# Side-chain swaps in a nanobody designed against a HicA toxin

The target was a bacterial addiction module toxin of the HicA family.

Target sequence: MKLPRDVSGRDLVKALCRDWGYRQVHQVGSHIILQTDTPQSHRISIPDHSRLRLGTFSAILRAVAQAKRVSKDDLLRSL

Starting nanobody, numbered sequentially along the chain: QLQLVESGGGLVQAGGSLRLSCTASGRVLMLGWFRQGPGKEREFVASILWSSDRTYYADSVKGRFTISRDNAKNTLYLQMNSLKSEDTAVYYCAKARYYLDEVGARYEENYVVWGKGTRVTVSS

Predicted complex (target, then binder):
């Protein structure tokens, strides 16, 4: 799937917490720190930007896809 | 509030087929089917990740039951073939709290919205 160019950091945080079992545990400056415990513990940092750069967005999706053992497309379809 | 409405239950002879439906009133990511037979605890049947058609099945139904979805109708299906008397149960549609892997999908406590169920009776 083609990456959307208008996803905000907060939109991504909402989707990961709503659908993918993450919770916000911390914020470090402009970065929101999310934690999941399933299937294994994983922590990820999301910039609180109104528009995520595509490279950053792609890297976050890849990390989440690896942690959840799903594809990036699975994640994109949930947004 | 999300509602799940099952339909398609009924009386069927052993060896027969039946298709259950579950219509969701809102957005879902992961749904599953559970069943409770007479005098038994509720047990996992099958689940599907809505976005990718990733599916999981209980061993007792593999090869006989197929879970699927119709995105346009926001409807989950369970095609049940080669039915046995031990498949007699009330079948429940349920929404997972969030994405569950194959192990997590089997536990009913990870599901947070439940339909009222539809009764399937398999006669010999």
């Amino acid at each position: 799937m083609k990456l959307p160019r208008d996803v905000s950091g907060r939109d991504l945080v909402k989707a990961l917490c709503r659908d993918w079992g993450y919770r916000q545990v911390h914020q470090v400056g402009s970065h929101i720190i999310l934690q999941t415990d399933t299937p294994q513990s994983h922590r990820i940092s999301i910039p609180d930007h109104s528009r995520l750069r595509l490279g950053t967005f792609s890297a976050i999706l890849r990390a989440v896809a690896q942690a959840k053992r799903v594809s990036k497309d699975d994640l994109l379809r949930s947004l | 509030q999300l509602q799940l409405v099952e339909s398609g239950g009924g009386l069927v002879q052993a060896g027969g087929s039946l298709r259950l439906s579950c219509t969701a009133s809102g957005r879902v990511l992961m749904l599953g089917w559970f069943r409770q037979g007479p005098g038994k605890e509720r047990e996992f049947v099958a689940s599907i990740l809505w976005s990718s058609d990733r599916t999981y099945y209980a061993d007792s139904v593999k090869g006989r039951f197929t879970i699927s979805r119709d995105n346009a109708k926001n409807t989950l299906y369970l095609q049940m073939n080669s039915l046995k008397s031990e498949d007699t149960a009330v079948y429940y549609c349920a929404k997972a709290r969030y994405y569950l892997d194959e192990v997590g999908a089997r536990y009913e406590e990870n599901y947070v919205v439940w339909g009222k169920g539809t009764r399937v009776t398999v006669s010999s």

All structures and all gains or losses in binding described here were predicted by computation, and none was checked by measurement.

## 1. R27->H

Swapping the binder's arginine for histidine, R27->H, left predicted binding about the same. R27 had formed a salt bridge with the target's D19 and a hydrogen bond to the backbone of its S78, while lying close to the like charge of target R18. H27 rested against R18 and D19 and hydrogen-bonded to D19.

Histidine is shorter and mostly uncharged, so relief from repulsion by R18 may have offset the loss of the salt bridge. The starting sequence remained the working design, the one on which the next swap was made.

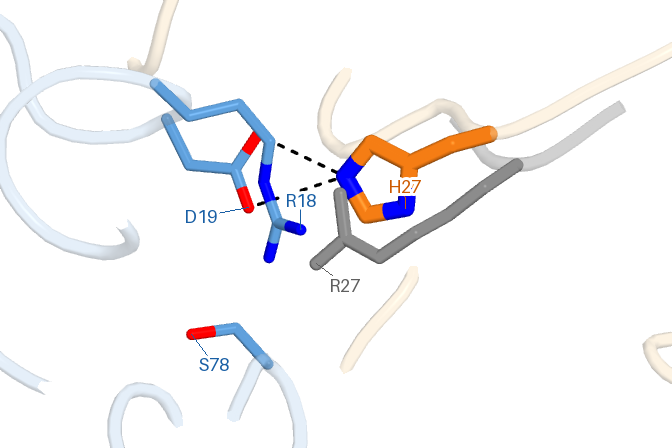
The R27->H swap, with the old binder side chain in gray, the new one in orange, and target residues R18, D19 and S78 in blue. The close-ups each come from a single predicted structure, whose polar contacts are dashed; some don't hold up in repeat predictions, and the text doesn't count them.

## 2. Y98->L

The Y98->L variant was a poorer predicted binder than the working design. The binder's tyrosine had lain against target D19, W20 and G21, where a helix gives way to a loop. Leucine could not be placed with confidence, so its contacts were uncertain.

A broad, flat ring can cover a stretch of surface that a smaller, branched side chain cannot, which may explain the preference. Y98 stayed.

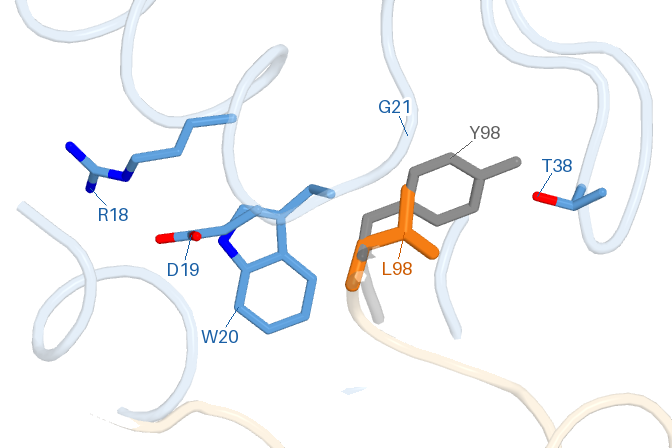
Binder swap Y98->L beside target residues R18, D19, W20, G21 and T38.

## 3. G104->R

With G104->R, the nanobody ranked higher. Glycine, which has no side chain, had made no lasting contact with the toxin. Arginine reached a target loop, lying against T38 and P39 and donating a hydrogen bond to the backbone of P39.

Arginine can be useful without an acidic partner, because its long stem offers packing surface and its tip can bond to backbone oxygens. The gain probably came from extending the interface in this way. R104 joined the working design.

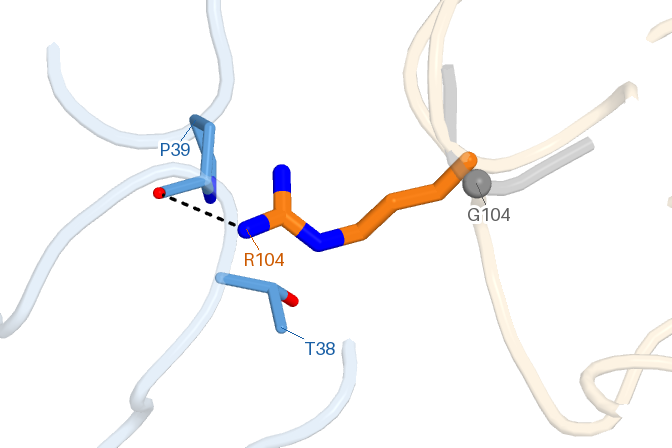
G104->R on the binder, shown with T38 and P39 of the target.

## 4. R27->Q

The swap R27->Q was predicted to be harmful. Glutamine kept no stable hold on the target, so the salt bridge to D19 and the hydrogen bond to the S78 backbone both disappeared. Elsewhere, binder R54 gained a hydrogen bond to the backbone of target R69.

Neither that bond nor the removal of a positive charge near target R18 appeared to make up for letting go of D19. The working design kept R27.

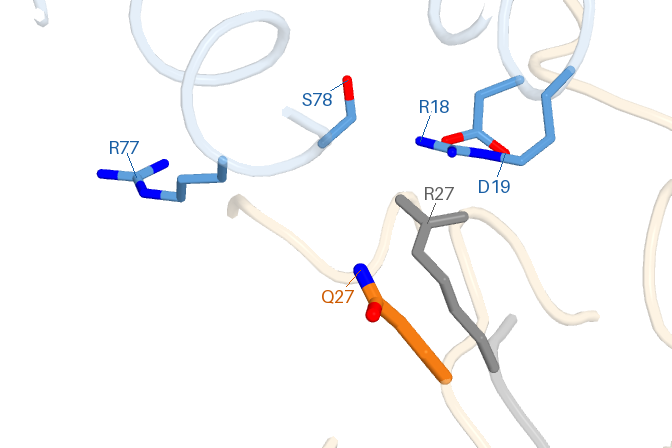
Target residues R18, D19, R77 and S78 around the binder's R27->Q swap.

## 5. S51->K

The variant carrying S51->K scored above the working design. Just before the swap, binder S51 had leaned against target R77. Afterward, K51 made a hydrogen bond to R77 through its own backbone.

A backbone bond does not require a lysine side chain, and no salt bridge appeared, so the contacts did not clearly explain the gain. A small shift in the binder's loop was one possibility. K51 was carried forward with R104.

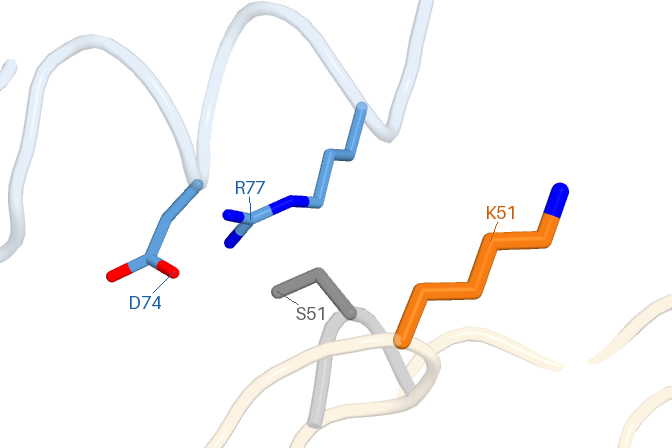
The binder's S51->K swap, drawn with target D74 and R77.

## 6. L29->F

L29->F produced a better predicted binder. The binder's leucine had nestled against target D19 and W20, and phenylalanine preserved those contacts while also reaching target S78. Binder R27 adjusted too, settling against target R18 and giving up its hydrogen bond to the S78 backbone.

The larger, rigid ring plausibly filled the space between W20 and the helix bearing S78 more completely. The working design now held F29, K51 and R104.

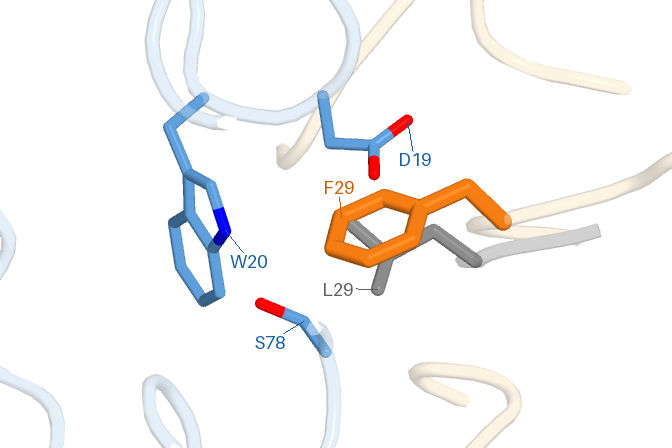
L29->F in the binder, with the target's D19, W20 and S78.

## 7. R27->H

Made on the updated working design, R27->H ranked lower. Both arginine and histidine lay against target R18, but histidine replaced the salt bridge to target D19 with a hydrogen bond.

The same swap had been predicted to be harmless in variant 1. There, histidine had added close contact with R18 and D19. Here, arginine already leaned on R18, so histidine may have had less to offer in exchange for the charge pair. The effect of a swap can depend on the sequence around it. R27 was retained.

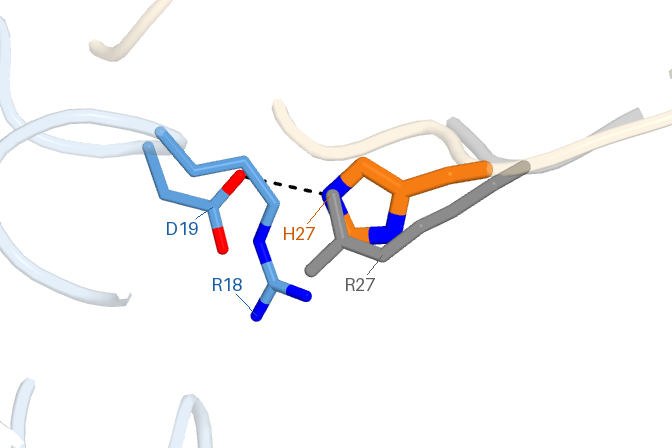
R27->H in the updated binder, next to target R18 and D19.

## 8. D101->V

The D101->V variant was predicted to bind far worse. Binder D101 had only grazed target P39. Valine pressed against that proline, while binder R104 lost its own packing there.

Valine may have disturbed R104, or aspartate may have supported the binder's loop in a way that a branched, nonpolar residue could not. The contacts alone did not account for so large a drop, but they showed that a new hydrophobic contact need not bring a net gain. The swap was discarded.

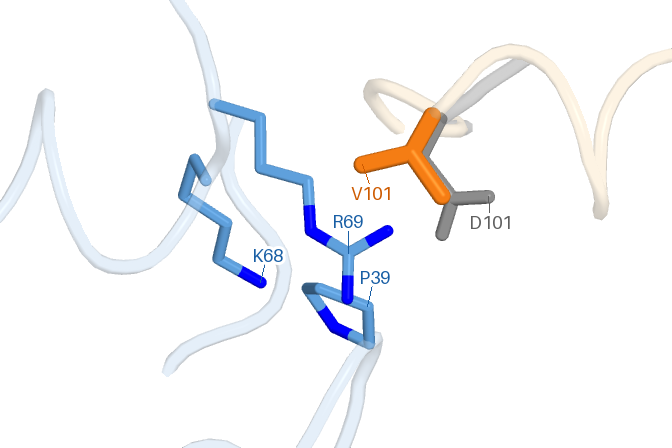
Binder swap D101->V with target residues P39, K68 and R69.

## 9. K51->F

K51->F was predicted to be harmless, ranking about level with the working design. Binder K51 by now rested against target R77, and phenylalanine did the same.

A flexible, charged chain and an aromatic ring are chemically very different. Their similar showing suggested that this contact with R77 demanded little of the side chain. With nothing gained, K51 stayed.

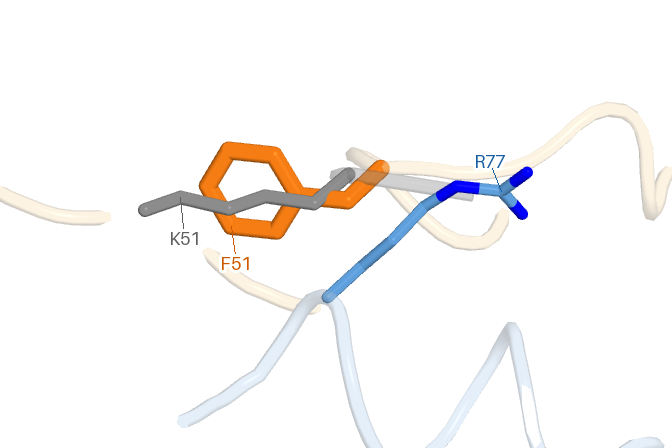
The K51->F swap in the binder, alongside target R77.

## 10. R27->N

After R27->N, the nanobody scored below the working design. Arginine had lain along target R18 and paired with target D19, whereas asparagine found no consistent partner on the toxin.

This echoed glutamine in variant 4. Both amides can form hydrogen bonds, but they are neutral and shorter than arginine, and apparently neither could hold D19 from this position. The working design was unchanged.

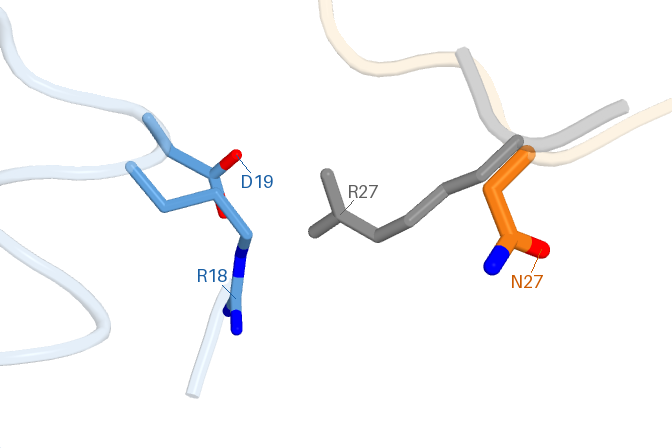
Target R18 and D19 with the binder's R27->N swap.

## 11. R27->F

R27->F made a far poorer predicted binder. Phenylalanine merely brushed target R18 and D19, losing both the close fit of arginine against the former and its salt bridge with the latter.

A bulky nonpolar ring offers these charged residues no hydrogen bonds, which may be why this loss was larger than those with the polar replacements. The ring that had suited nearby binder position 29 was not adopted here.

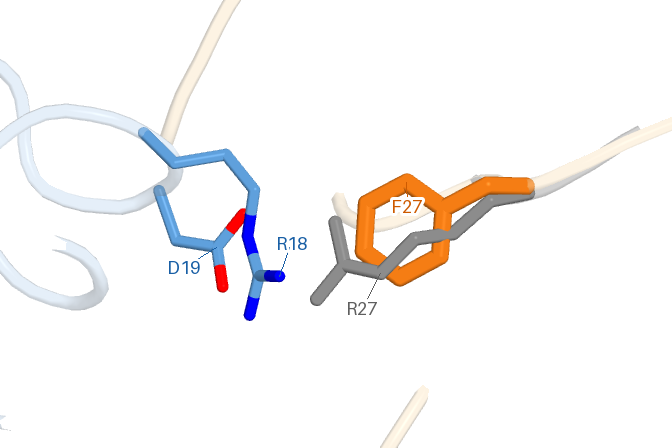
R27->F on the binder, shown near R18 and D19 of the target.

## 12. F29->M

The F29->M variant ranked below the working design. Binder F29 had fitted against target D19, W20 and S78, while methionine managed only a glancing contact with D19.

Methionine is hydrophobic, but it is also slender and flexible. Together with the earlier comparison against leucine, this suggested that the site rewarded the breadth and stiffness of a ring beyond hydrophobicity alone. F29 was kept.

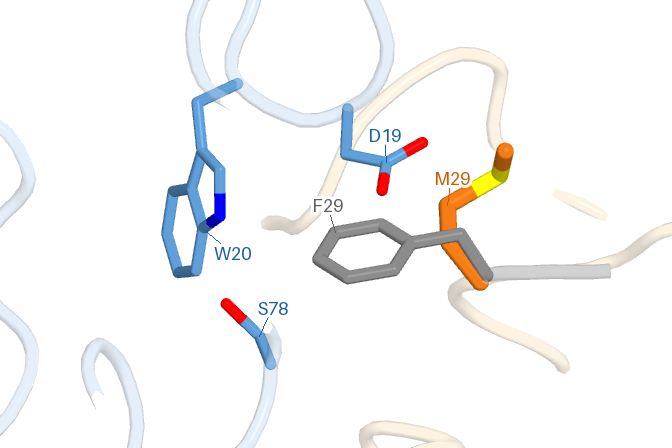
The binder's F29->M swap among target residues D19, W20 and S78.

## 13. K51->S

Restoring the original residue with K51->S made no appreciable difference to predicted binding. Lysine and serine each sat against target R77.

Reversing a helpful swap might have been expected to erase its benefit. F29 had arrived since variant 5 and could have changed the context, or the earlier gain may have reflected variability in the predictions. The contacts did not settle the matter. K51 remained, although the case for lysine in particular was now weak.

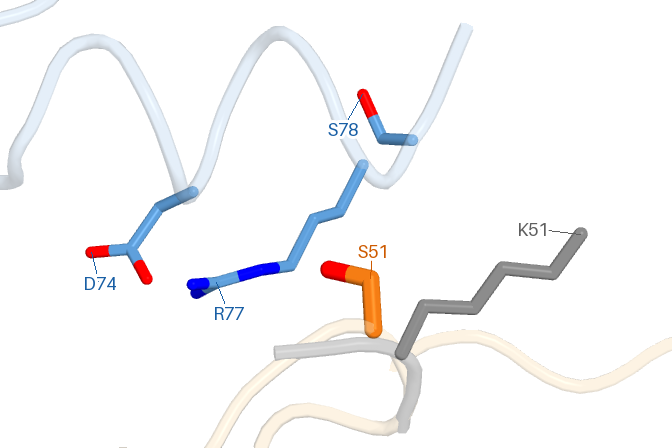
K51->S in the binder, drawn with target D74, R77 and S78.

## 14. R27->S

With R27->S, the design was predicted to bind worse. Serine made no dependable contact with the target, giving up the packing against R18 and the salt bridge to D19.

Its short hydroxyl side chain probably could not span the gap. As with the amides, escaping the like charge of R18 seemed to be worth less than reaching D19, and R27 stayed in place.

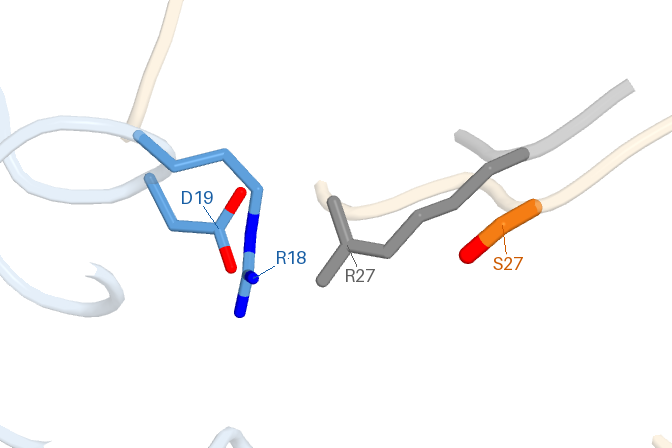
Binder swap R27->S beside the target's R18 and D19.

## 15. S52->R

S52->R was predicted to be harmful. Binder S52 had made a hydrogen bond to target D74. Arginine spread across target D73, D74 and R77 and formed salt bridges with the aspartates, but it also brought its positive charge close to R77.

That repulsion, along with the cost of stripping water from a long charged side chain and holding it still, may have outweighed the new contacts. D74 also already had a salt-bridge partner in binder R54. The working design kept S52.

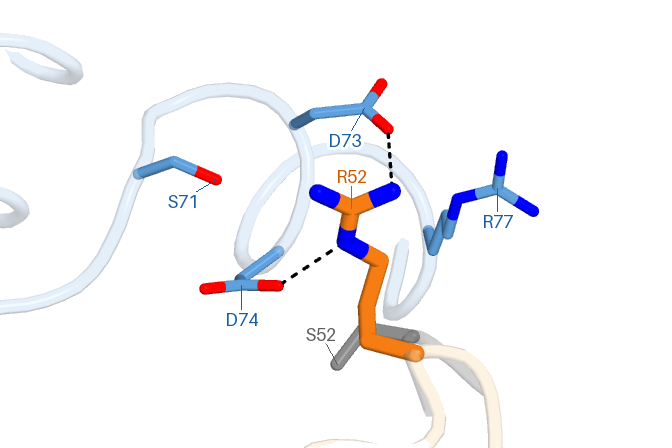
S52->R on the binder, with target residues S71, D73, D74 and R77.

## 16. D101->G

The D101->G variant scored far below the working design. Binder D101 had made only light contact with target P39, and the position of the glycine could not be modelled reliably.

Losing so slight a contact did not explain the drop. Since valine and glycine had both fared very poorly, a reasonable inference was that aspartate helped shape the binder loop carrying Y98, Y99 and R104. D101 was retained.

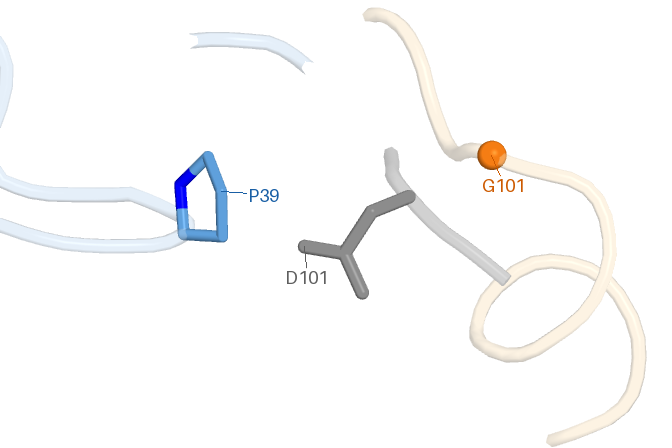
The binder's D101->G swap next to target P39.

## The final design

The best design overall combined L29->F, S51->K and G104->R. It ranked far higher than the starting nanobody, and its interface was predicted with moderate confidence.

Final sequence: QLQLVESGGGLVQAGGSLRLSCTASGRVFMLGWFRQGPGKEREFVASILWKSDRTYYADSVKGRFTISRDNAKNTLYLQMNSLKSEDTAVYYCAKARYYLDEVRARYEENYVVWGKGTRVTVSS

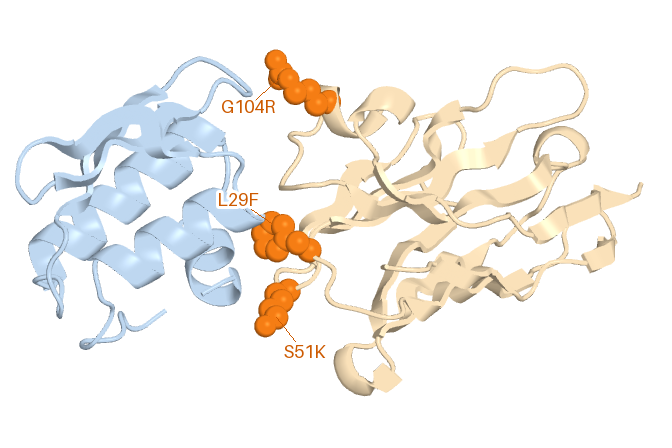
The whole final complex, with the target in pale blue, the binder in pale orange and the side chains that differ from the start as orange spheres.

## What this target wanted from a binder

The modelled interface centered on target D19 and W20, where the predictions favored aromatic binder residues. F29 ranked above leucine and methionine, and Y98 above leucine. Binder Y99, which was never varied, made a backbone-to-backbone hydrogen bond with D19 and lay against W20 and target V70. At binder position 27, the predictions favored arginine, long and charged enough to pair with D19 despite neighboring R18. Histidine matched it only in the starting sequence.

Along the target helix bearing D74 and R77, binder L49 supplied packing, S52 a hydrogen bond and R54 a salt bridge, all to D74. Of these only S52 was varied, and the small polar residue outranked arginine. Binder position 51, against R77, was tolerant: serine, lysine and phenylalanine ranked about equally once F29 was present.

At the target's T38 and P39 loop, the predictions favored the reach and hydrogen bonding of binder R104. They also strongly favored keeping binder D101, despite its slight contact with the toxin.

The binder changes to avoid, by these predictions, were neutral residues at 27 (phenylalanine above all), loss of the rings at 29 and 98, arginine at 52, and valine or glycine at 101.